The starting design was a 112-residue nanobody that lay across the β-strands of a lipid/polyisoprenoid-binding YceI-like domain-containing protein from a Flavobacteriaceae bacterium, meeting it with all three CDR loops and part of the framework. All structures and binding outcomes described here were computed by a predictive model, and none was measured at the bench.

Target sequence: MKKTLLFTLLISVNLCSQEFWEIDSNSSFIKYSGNHFLHNWDAQNDEISGLLNIENGTIDNVGVIAKVKDFNSGNSSLDSNAMRVVEALQYPNVIFRSSLIEQNDDRVYLEGVLEFHGIKQNLKVEGKIESLEDQIKINMDFIIKLSDFEIKRPSLLFRKVEDEILVEINLNFDPA

Starting nanobody, numbered sequentially along the chain: EVQLVESGGGLVQAGGSLRLSCVASGITISKAITAWYRQPPGNERDWVATIYGDDTQYADSVKGRFTVSRDNAKNTLYLQMNSLEPEDTATYYCWDLLRDIWGQGTLVTVSS

Co-folded model of the target and the binder:
């Protein structure tokens, strides 16, 4: 064998810096808040799955998935009605996938696609990020509109639920 | 470049079994969030199952009949389909969440 195989050793290796980090579901949540003339409510999901990709020391992309059924308002009738309204049997997942991530000190800007109720919508959000040796924390607040996801807004006492839903995201990532 | 290639589809009798494979290149399947979707003829793609680490999730229509798994050494995702019904007839796709990459699909036809 000639020395031609040595070229492969030089190329392969430690020059590709790609790391994956996983959501810690025990410390992560997504919370939404809805409003109606007579009643406000919130629901929280603590069963979040997700992956964060770091390439050459910078966050390259993020993917997050959660089940609609895992949102809990503390009211089983409300949760059951919410699942029917968003057709959770047919569209059981809420999925976000980033297309652009920009970090500036403790701030992060995300662009990506949110899929909910079988509808994909572009999402542009800003939040806070904290990078520690063994943890990355991302916190964001933003608004979505139910009409953008083709959800028929339910009525109570002849008044519809407000179209705007406030979403609060708290995600903790650990090295995979 | 990331590639997902499905195989294992075919014609099967109702009540039968099939195992689908999705071979990945350009990603490490053990660290990915991946899913199986299916598209019945003339219909939209429907979610079937997701695997991430040891966590698996299934659509209600396939719970107890389908099992998703992977072989890390072969960088391959599997879908074991048992007790097949004619309504399971579809083109089955594997999908990588982070990169939004789909395979070409493999057709499963379940005859009555």
């Amino acid at each position: 064998m000639k020395k031609t195989l040595l070229f492969t050793l030089l190329i392969s290796v430690n020059l590709c810096s790609q790391e994956f980090w996983e959501i810690d579901s025990n410390s992560s949540f997504i919370k939404y808040s809805g409003n109606h003339f007579l009643h406000n409510w919130d629901a929280q999901n603590d069963e979040i799955s997700g992956l964060l990709n770091i390439e050459n020391g910078t966050i390259d992309n993020v993917g997050v998935i959660a089940k609609v059924k895992d949102f809990n308002s503390g009211n089983s009738s409300l949760d059951s009605n919410a699942m029917r309204v968003v057709e959770a049997l047919q569209y059981p997942n809420v999925i976000f996938r980033s297309s652009l991530i920009e970090q500036n000190d403790d701030r992060v800007y995300l662009e990506g696609v949110l899929e909910f109720h079988g509808i994909k919508q572009n999402l542009k959000v800003e939040g806070k990020i904290e990078s520690l040796e063994d943890q990355i924390k991302i916190n964001m607040d933003f608004i979505i509109k139910l009409s953008d996801f083709e959800i028929k807004r339910p009525s109570l006492l002849f008044r519809k639920v407000e179209d705007e839903i406030l979403v609060e995201i708290n995600l903790n990532f650990d090295p995979a | 470049e990331v590639q997902l290639v499905e195989s294992g589809g075919g014609l099967v009798q109702a009540g039968g079994s099939l195992r689908l494979s999705c071979v990945a290149s350009g990603i490490t399947i053990s660290k990915a969030i991946t899913a199986w979707y299916r598209q019945p003829p003339g219909n939209e793609r429907d979610w079937v199952a997701t695997i991430y680490g040891d966590d698996t999730q299934y659509a209600d229509s396939v719970k107890g009949r389908f099992t998703v798994s992977r072989d890390n050494a072969k960088n391959t995702l599997y879908l074991q389909m048992n007790s097949l019904e004619p309504e399971d007839t579809a083109t089955y796709y594997c999908w990588d969440l982070l990169r939004d990459i789909w395979g070409q699909g493999t057709l499963v036809t379940v005859s009555s």

The middle of the modelled interface was largely hydrophobic. Binder Ile33 rested against target Gly50, Leu51 and Ile65, while Trp95, Leu97 and Leu98 of CDR3 covered a surface that included target Phe20, Gly63 and Ile95. Around it, binder Tyr52 hydrogen-bonded to target Glu22, binder Gln57 lay against target Lys67, and binder Asp100 paired with target Arg97. Framework Trp47 met target Pro92 and Asn93. Each mutant was built on and compared with the reference, meaning the best design up to that point.

The first mutant, I33L/T50D/W95N/R99T, lowered predicted affinity. It reshaped binder Ile33, removed the ring that had covered target Ile95, and replaced binder Thr50 and Arg99, which had only grazed the target. Loss of hydrophobic surface was a plausible cause, but the mutant could not be placed reliably and no single change could be blamed.

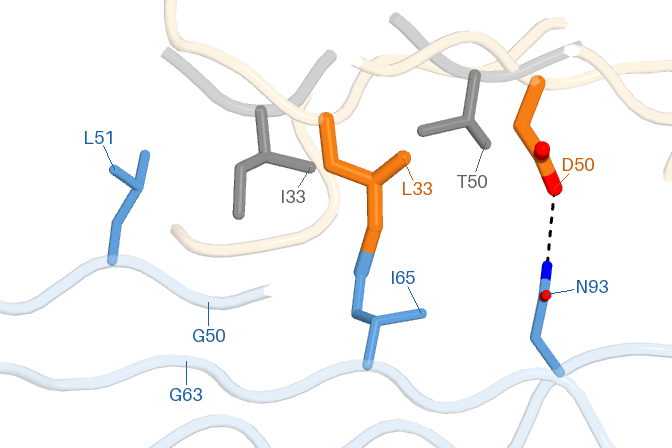
I33L and T50D are shown near target Gly50, Leu51 and Ile65, with old side chains in gray, new ones in orange and target residues in blue. Each close-up shows one of several predicted models, with close polar atoms joined by dashes; the text counts only contacts that most of the models share.

With L97W, predicted affinity fell sharply. Binder Leu97 had fitted against target Gly63, Ile65 and Ile95, with a backbone hydrogen bond to target Arg97. A glycine leaves a shallow hollow on a sheet, which may have suited leucine but not a bulky indole. No dependable pose emerged to confirm this.

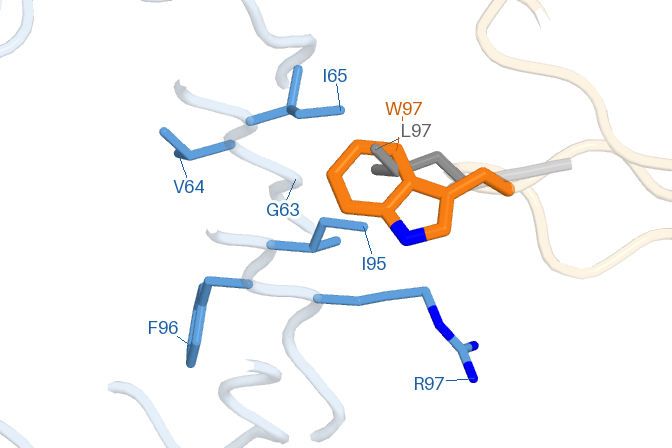
L97W is shown with target Gly63, Ile65, Ile95 and Arg97.

T50I/D55E/Y58S/L97Y also brought a large fall in predicted affinity. Binder Asp55 and Tyr58 had made no lasting contact, and Thr50 had only brushed target Ile65. Suspicion therefore fell on the aromatic ring replacing Leu97, although that change was not isolated and the mutant's placement was uncertain.

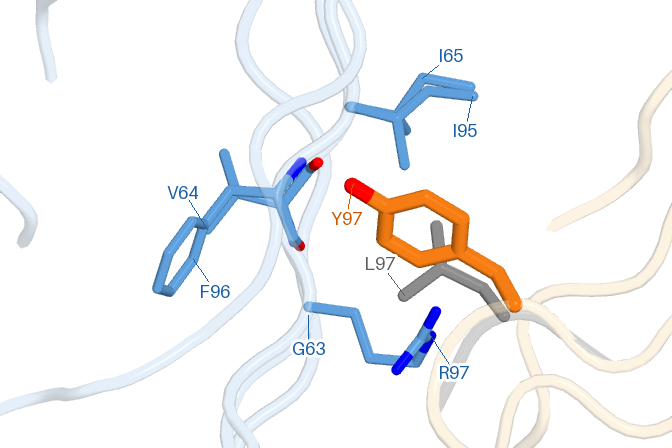
L97Y is overlaid on the reference pose beside target Gly63, Ile65 and Ile95.

Predicted affinity dropped steeply with L98D. Binder Leu98 had nestled among target Phe20, Leu51, Asn61 and Val62, and without it the model found no convincing arrangement. Aspartate offers little nonpolar surface and is costly to strip of water, which probably made it a poor match for this patch.

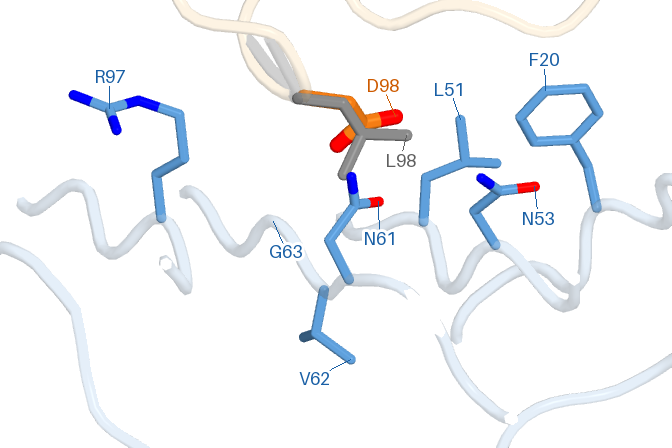
L98D is laid onto the reference pose among target Phe20, Leu51, Asn61 and Val62.

L98I reduced predicted affinity too, though less severely, and again left the pose unresolved. Isoleucine keeps leucine's size and hydrophobicity but branches closer to the backbone. The patch around target Phe20 and Leu51 thus appeared to select for shape as well as nonpolar character.

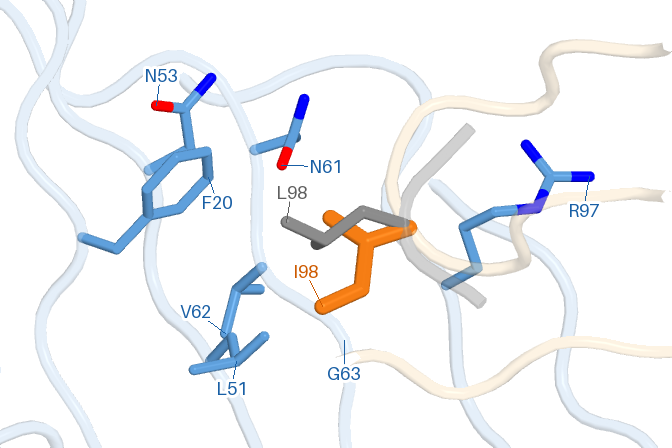
L98I is shown with target Phe20, Leu51, Asn61 and Val62.

For L97Q, predicted affinity fell a long way. Glutamine would bring a polar amide to the space between target Ile65 and Ile95, though its actual contacts could not be established. Taken with the tryptophan result, this suggested that binder position 97 needed both moderate size and a nonpolar surface.

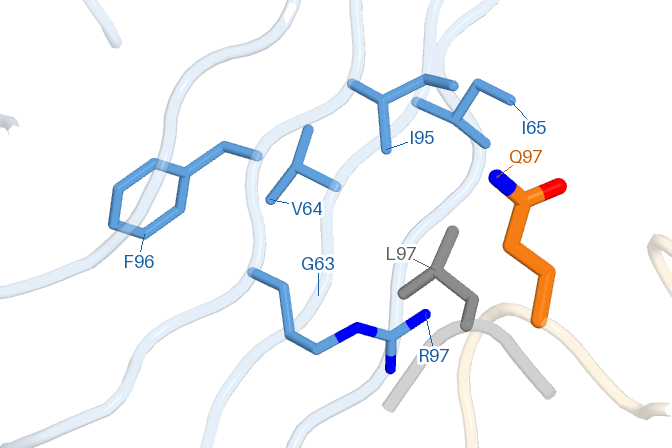
L97Q appears beside target Gly63, Ile65 and Ile95.

D100Q cut predicted affinity heavily. Binder Asp100 had lain against target Arg97 and formed a salt bridge with it. Glutamine can hydrogen-bond but is longer and uncharged, and the mutant had no trustworthy pose, so the ion pair may have helped hold CDR3 in place.

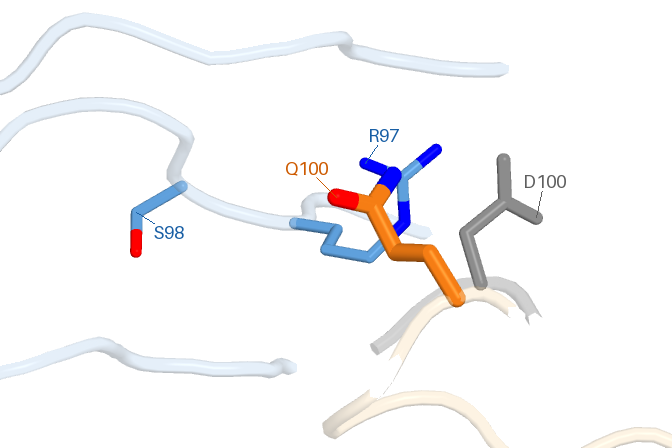
D100Q is superimposed on the reference pose next to target Arg97 and Ser98.

A large loss of predicted affinity followed A32P/I33L/L97W/L98I. Both CDR3 changes had already been unfavorable alone and could have sufficed to explain it. With the complex poorly defined, nothing separate could be learned about the two CDR1 changes near target Leu51.

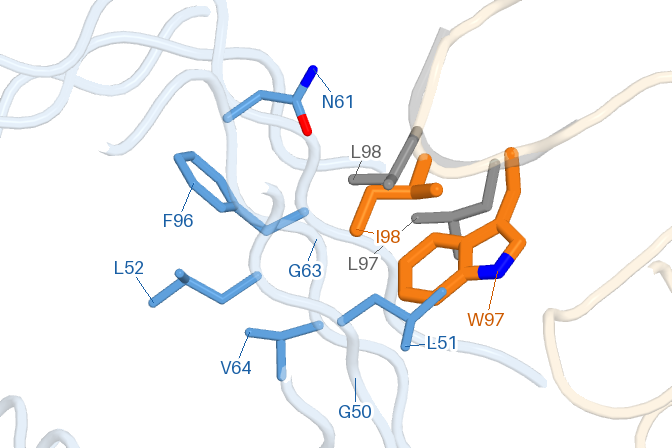
L97W and L98I are shown with target Leu51, Asn61, Gly63 and Val64.

Under K31G, predicted affinity fell. Binder Lys31 in CDR1 had leaned on target Phe20, whereas the glycine made only a glancing contact with target Leu51. Lysine's long carbon chain can cover an aromatic ring, and losing that cover, or loosening the loop, may account for the decline.

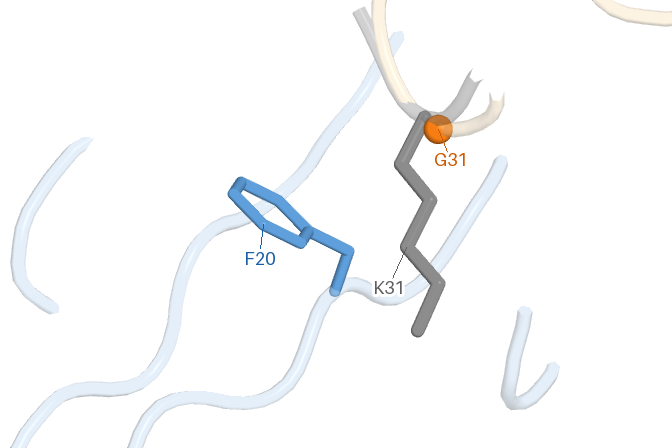
K31G is shown beside target Phe20.

T50V/L97F/L98K/D100I sent predicted affinity far down, and the starting design remained the reference. The mutant replaced both CDR3 leucines and removed the acidic partner of target Arg97. Each of those positions had proved sensitive alone, but their shares could not be separated here, and no reliable complex was obtained.

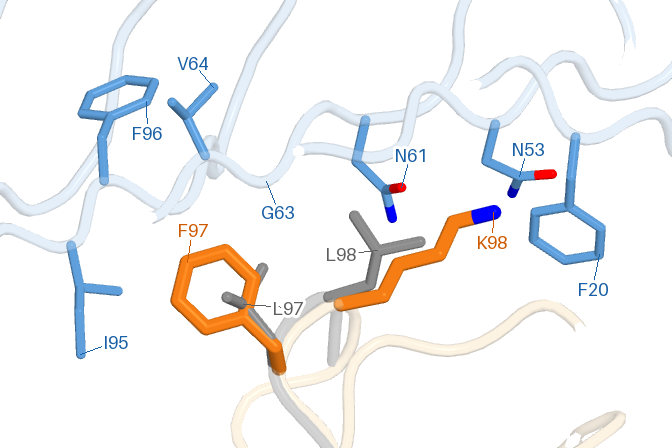
L97F and L98K are overlaid on the reference pose near target Phe20, Asn61, Gly63 and Ile95.

With Q57D, predicted affinity rose, and this mutant became the reference. Binder Gln57 in CDR2 had simply rested against target Lys67. Aspartate kept that contact and added a salt bridge, so the gain most likely came from giving the lysine an oppositely charged partner.

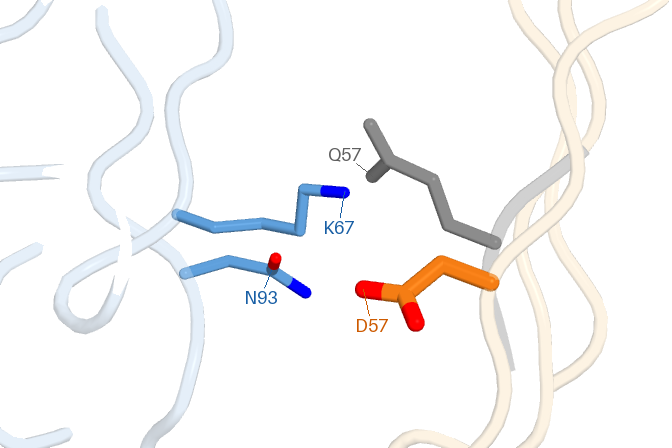
Q57D is shown with target Lys67 and Asn93.

D57M lowered predicted affinity from that new reference. Methionine still lay along target Lys67, but the salt bridge was gone. Contact with the lysine alone seemed to be worth less than pairing with its charge, and binder Asp57 was kept.

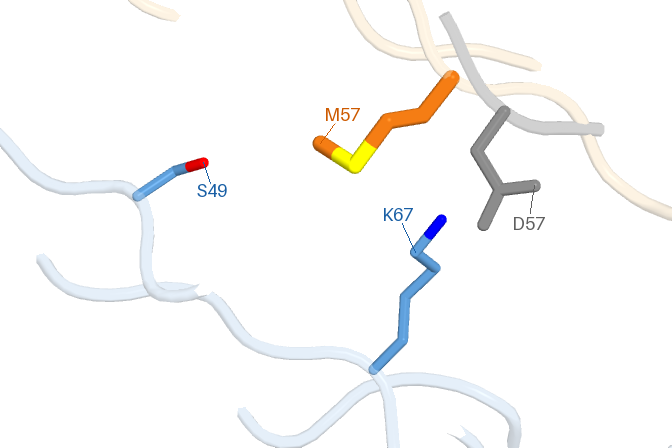
D57M appears with target Ser49 and Lys67.

Predicted affinity plunged with Y52N/L97E/L98T/R99Y. Binder Tyr52 had hydrogen-bonded to target Glu22 and touched target Ser49, while binder Arg99 had been marginal. Removing that tyrosine while making both leucine positions more polar probably weakened the rim and the core together, though the pose was too uncertain to show how.

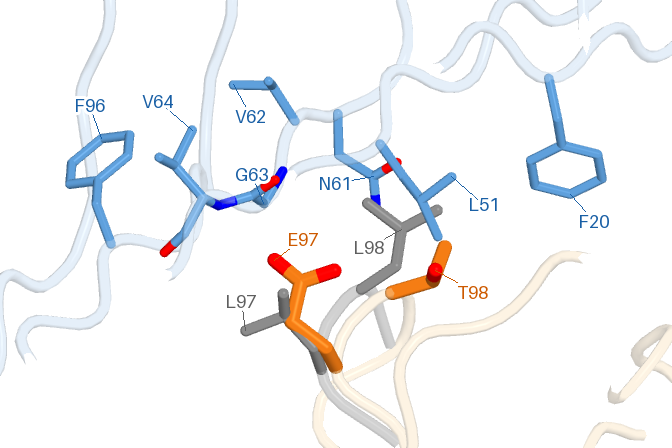
L97E and L98T are laid onto the reference pose near target Phe20, Leu51, Gly63 and Val64.

G53K raised predicted affinity greatly and was carried forward alongside Q57D. Binder Gly53 in CDR2 had made no persistent contact, but lysine reached target Glu22 and formed a salt bridge. The benefit plausibly came from adding a charge pair at a position with no existing contact to give up.

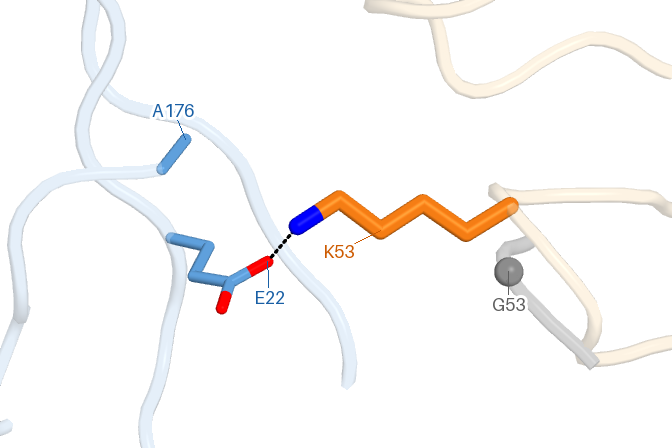
G53K is shown with target Glu22 and Ala176.

When D57N was tried on this reference, predicted affinity fell. Asparagine stayed against target Lys67, with a hydrogen bond in place of the salt bridge. Because asparagine and aspartate are nearly the same shape, this was the clearest sign that charge mattered at binder position 57.

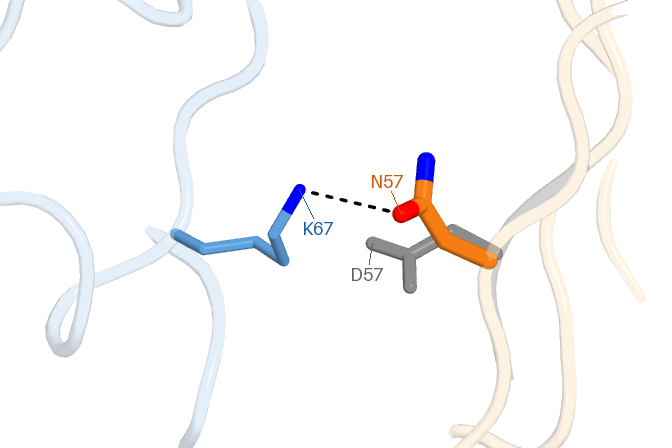
D57N is shown next to target Lys67.

I29L/A32V/D55S/R99T produced a rise in predicted affinity, and all four changes entered the reference. Binder Ala32 had only skimmed target Leu51, whereas valine sat against both Leu51 and Phe20 of the target. Binder positions 29 and 55 had no stable contact before or after. Binder Arg99 had brushed target Gln18, Asn53 and Arg97, and threonine kept only the light touch on Arg97. Elsewhere, framework Glu44 gained a contact with target Tyr91. Fuller hydrophobic coverage by Val32 was a reasonable explanation, but no mutant tested it alone.

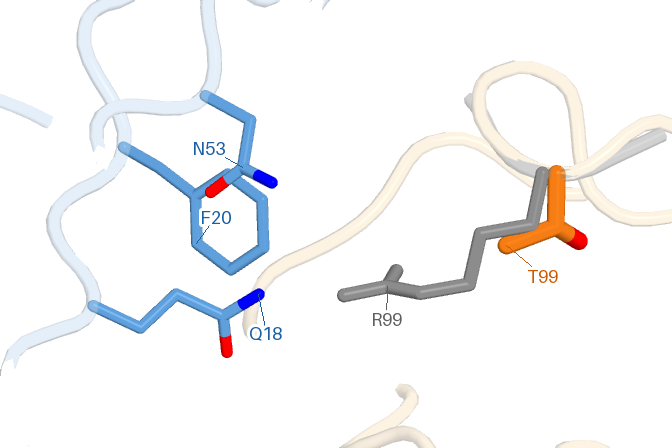
R99T is shown with target Gln18, Phe20 and Asn53.

D57G caused a steep fall in predicted affinity and was not kept. Glycine lost both the salt bridge and the side-chain contact with target Lys67, and binder Glu44 also parted from target Tyr91. Methionine and asparagine had at least stayed against the lysine, which may be why they cost less, although they were tested in earlier references.

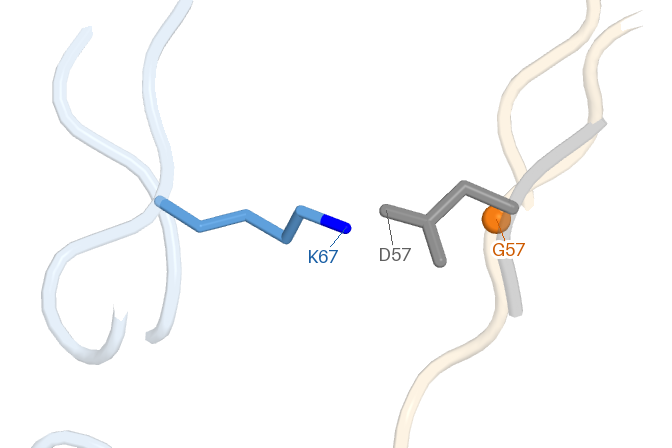
D57G appears beside target Lys67.

The best design overall was I29L/A32V/G53K/D55S/Q57D/R99T, with a confidently modelled interface and a predicted affinity far above that of the start.

Final sequence: EVQLVESGGGLVQAGGSLRLSCVASGITLSKVITAWYRQPPGNERDWVATIYKDSTDYADSVKGRFTVSRDNAKNTLYLQMNSLEPEDTATYYCWDLLTDIWGQGTLVTVSS

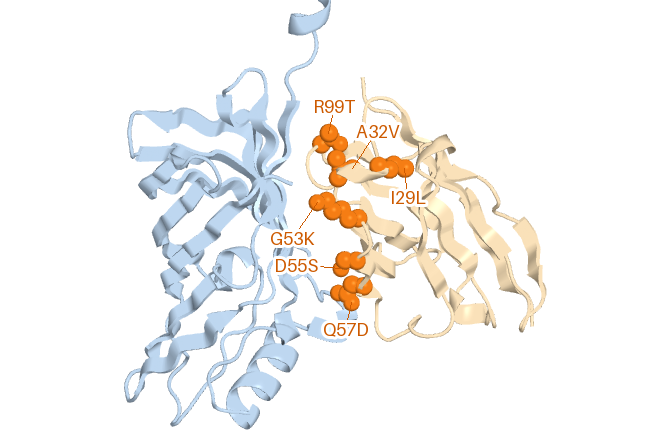
The whole final complex is shown with the target in pale blue, the binder in pale orange and the side chains that differ from the start as orange spheres.

Overall, the predictions favored a closely fitted hydrophobic center with complementary charges around it. At the center they preferred leucine at binder position 97, over target Gly63, and at position 98, against target Phe20 and Leu51. Binder Lys31, Val32 and Ile33 extended that cover. Binder Trp47, Tyr52 and Trp95 kept their places in the interface, though none was tested alone. Around the center, the favored pairs were binder Lys53 with target Glu22, binder Asp57 with target Lys67, and binder Asp100 with target Arg97. The predictions argued against bulky aromatic or polar residues at binder position 97, an acidic or β-branched residue at 98, glycine at 31, and any loss of the negative charge at 57 or 100.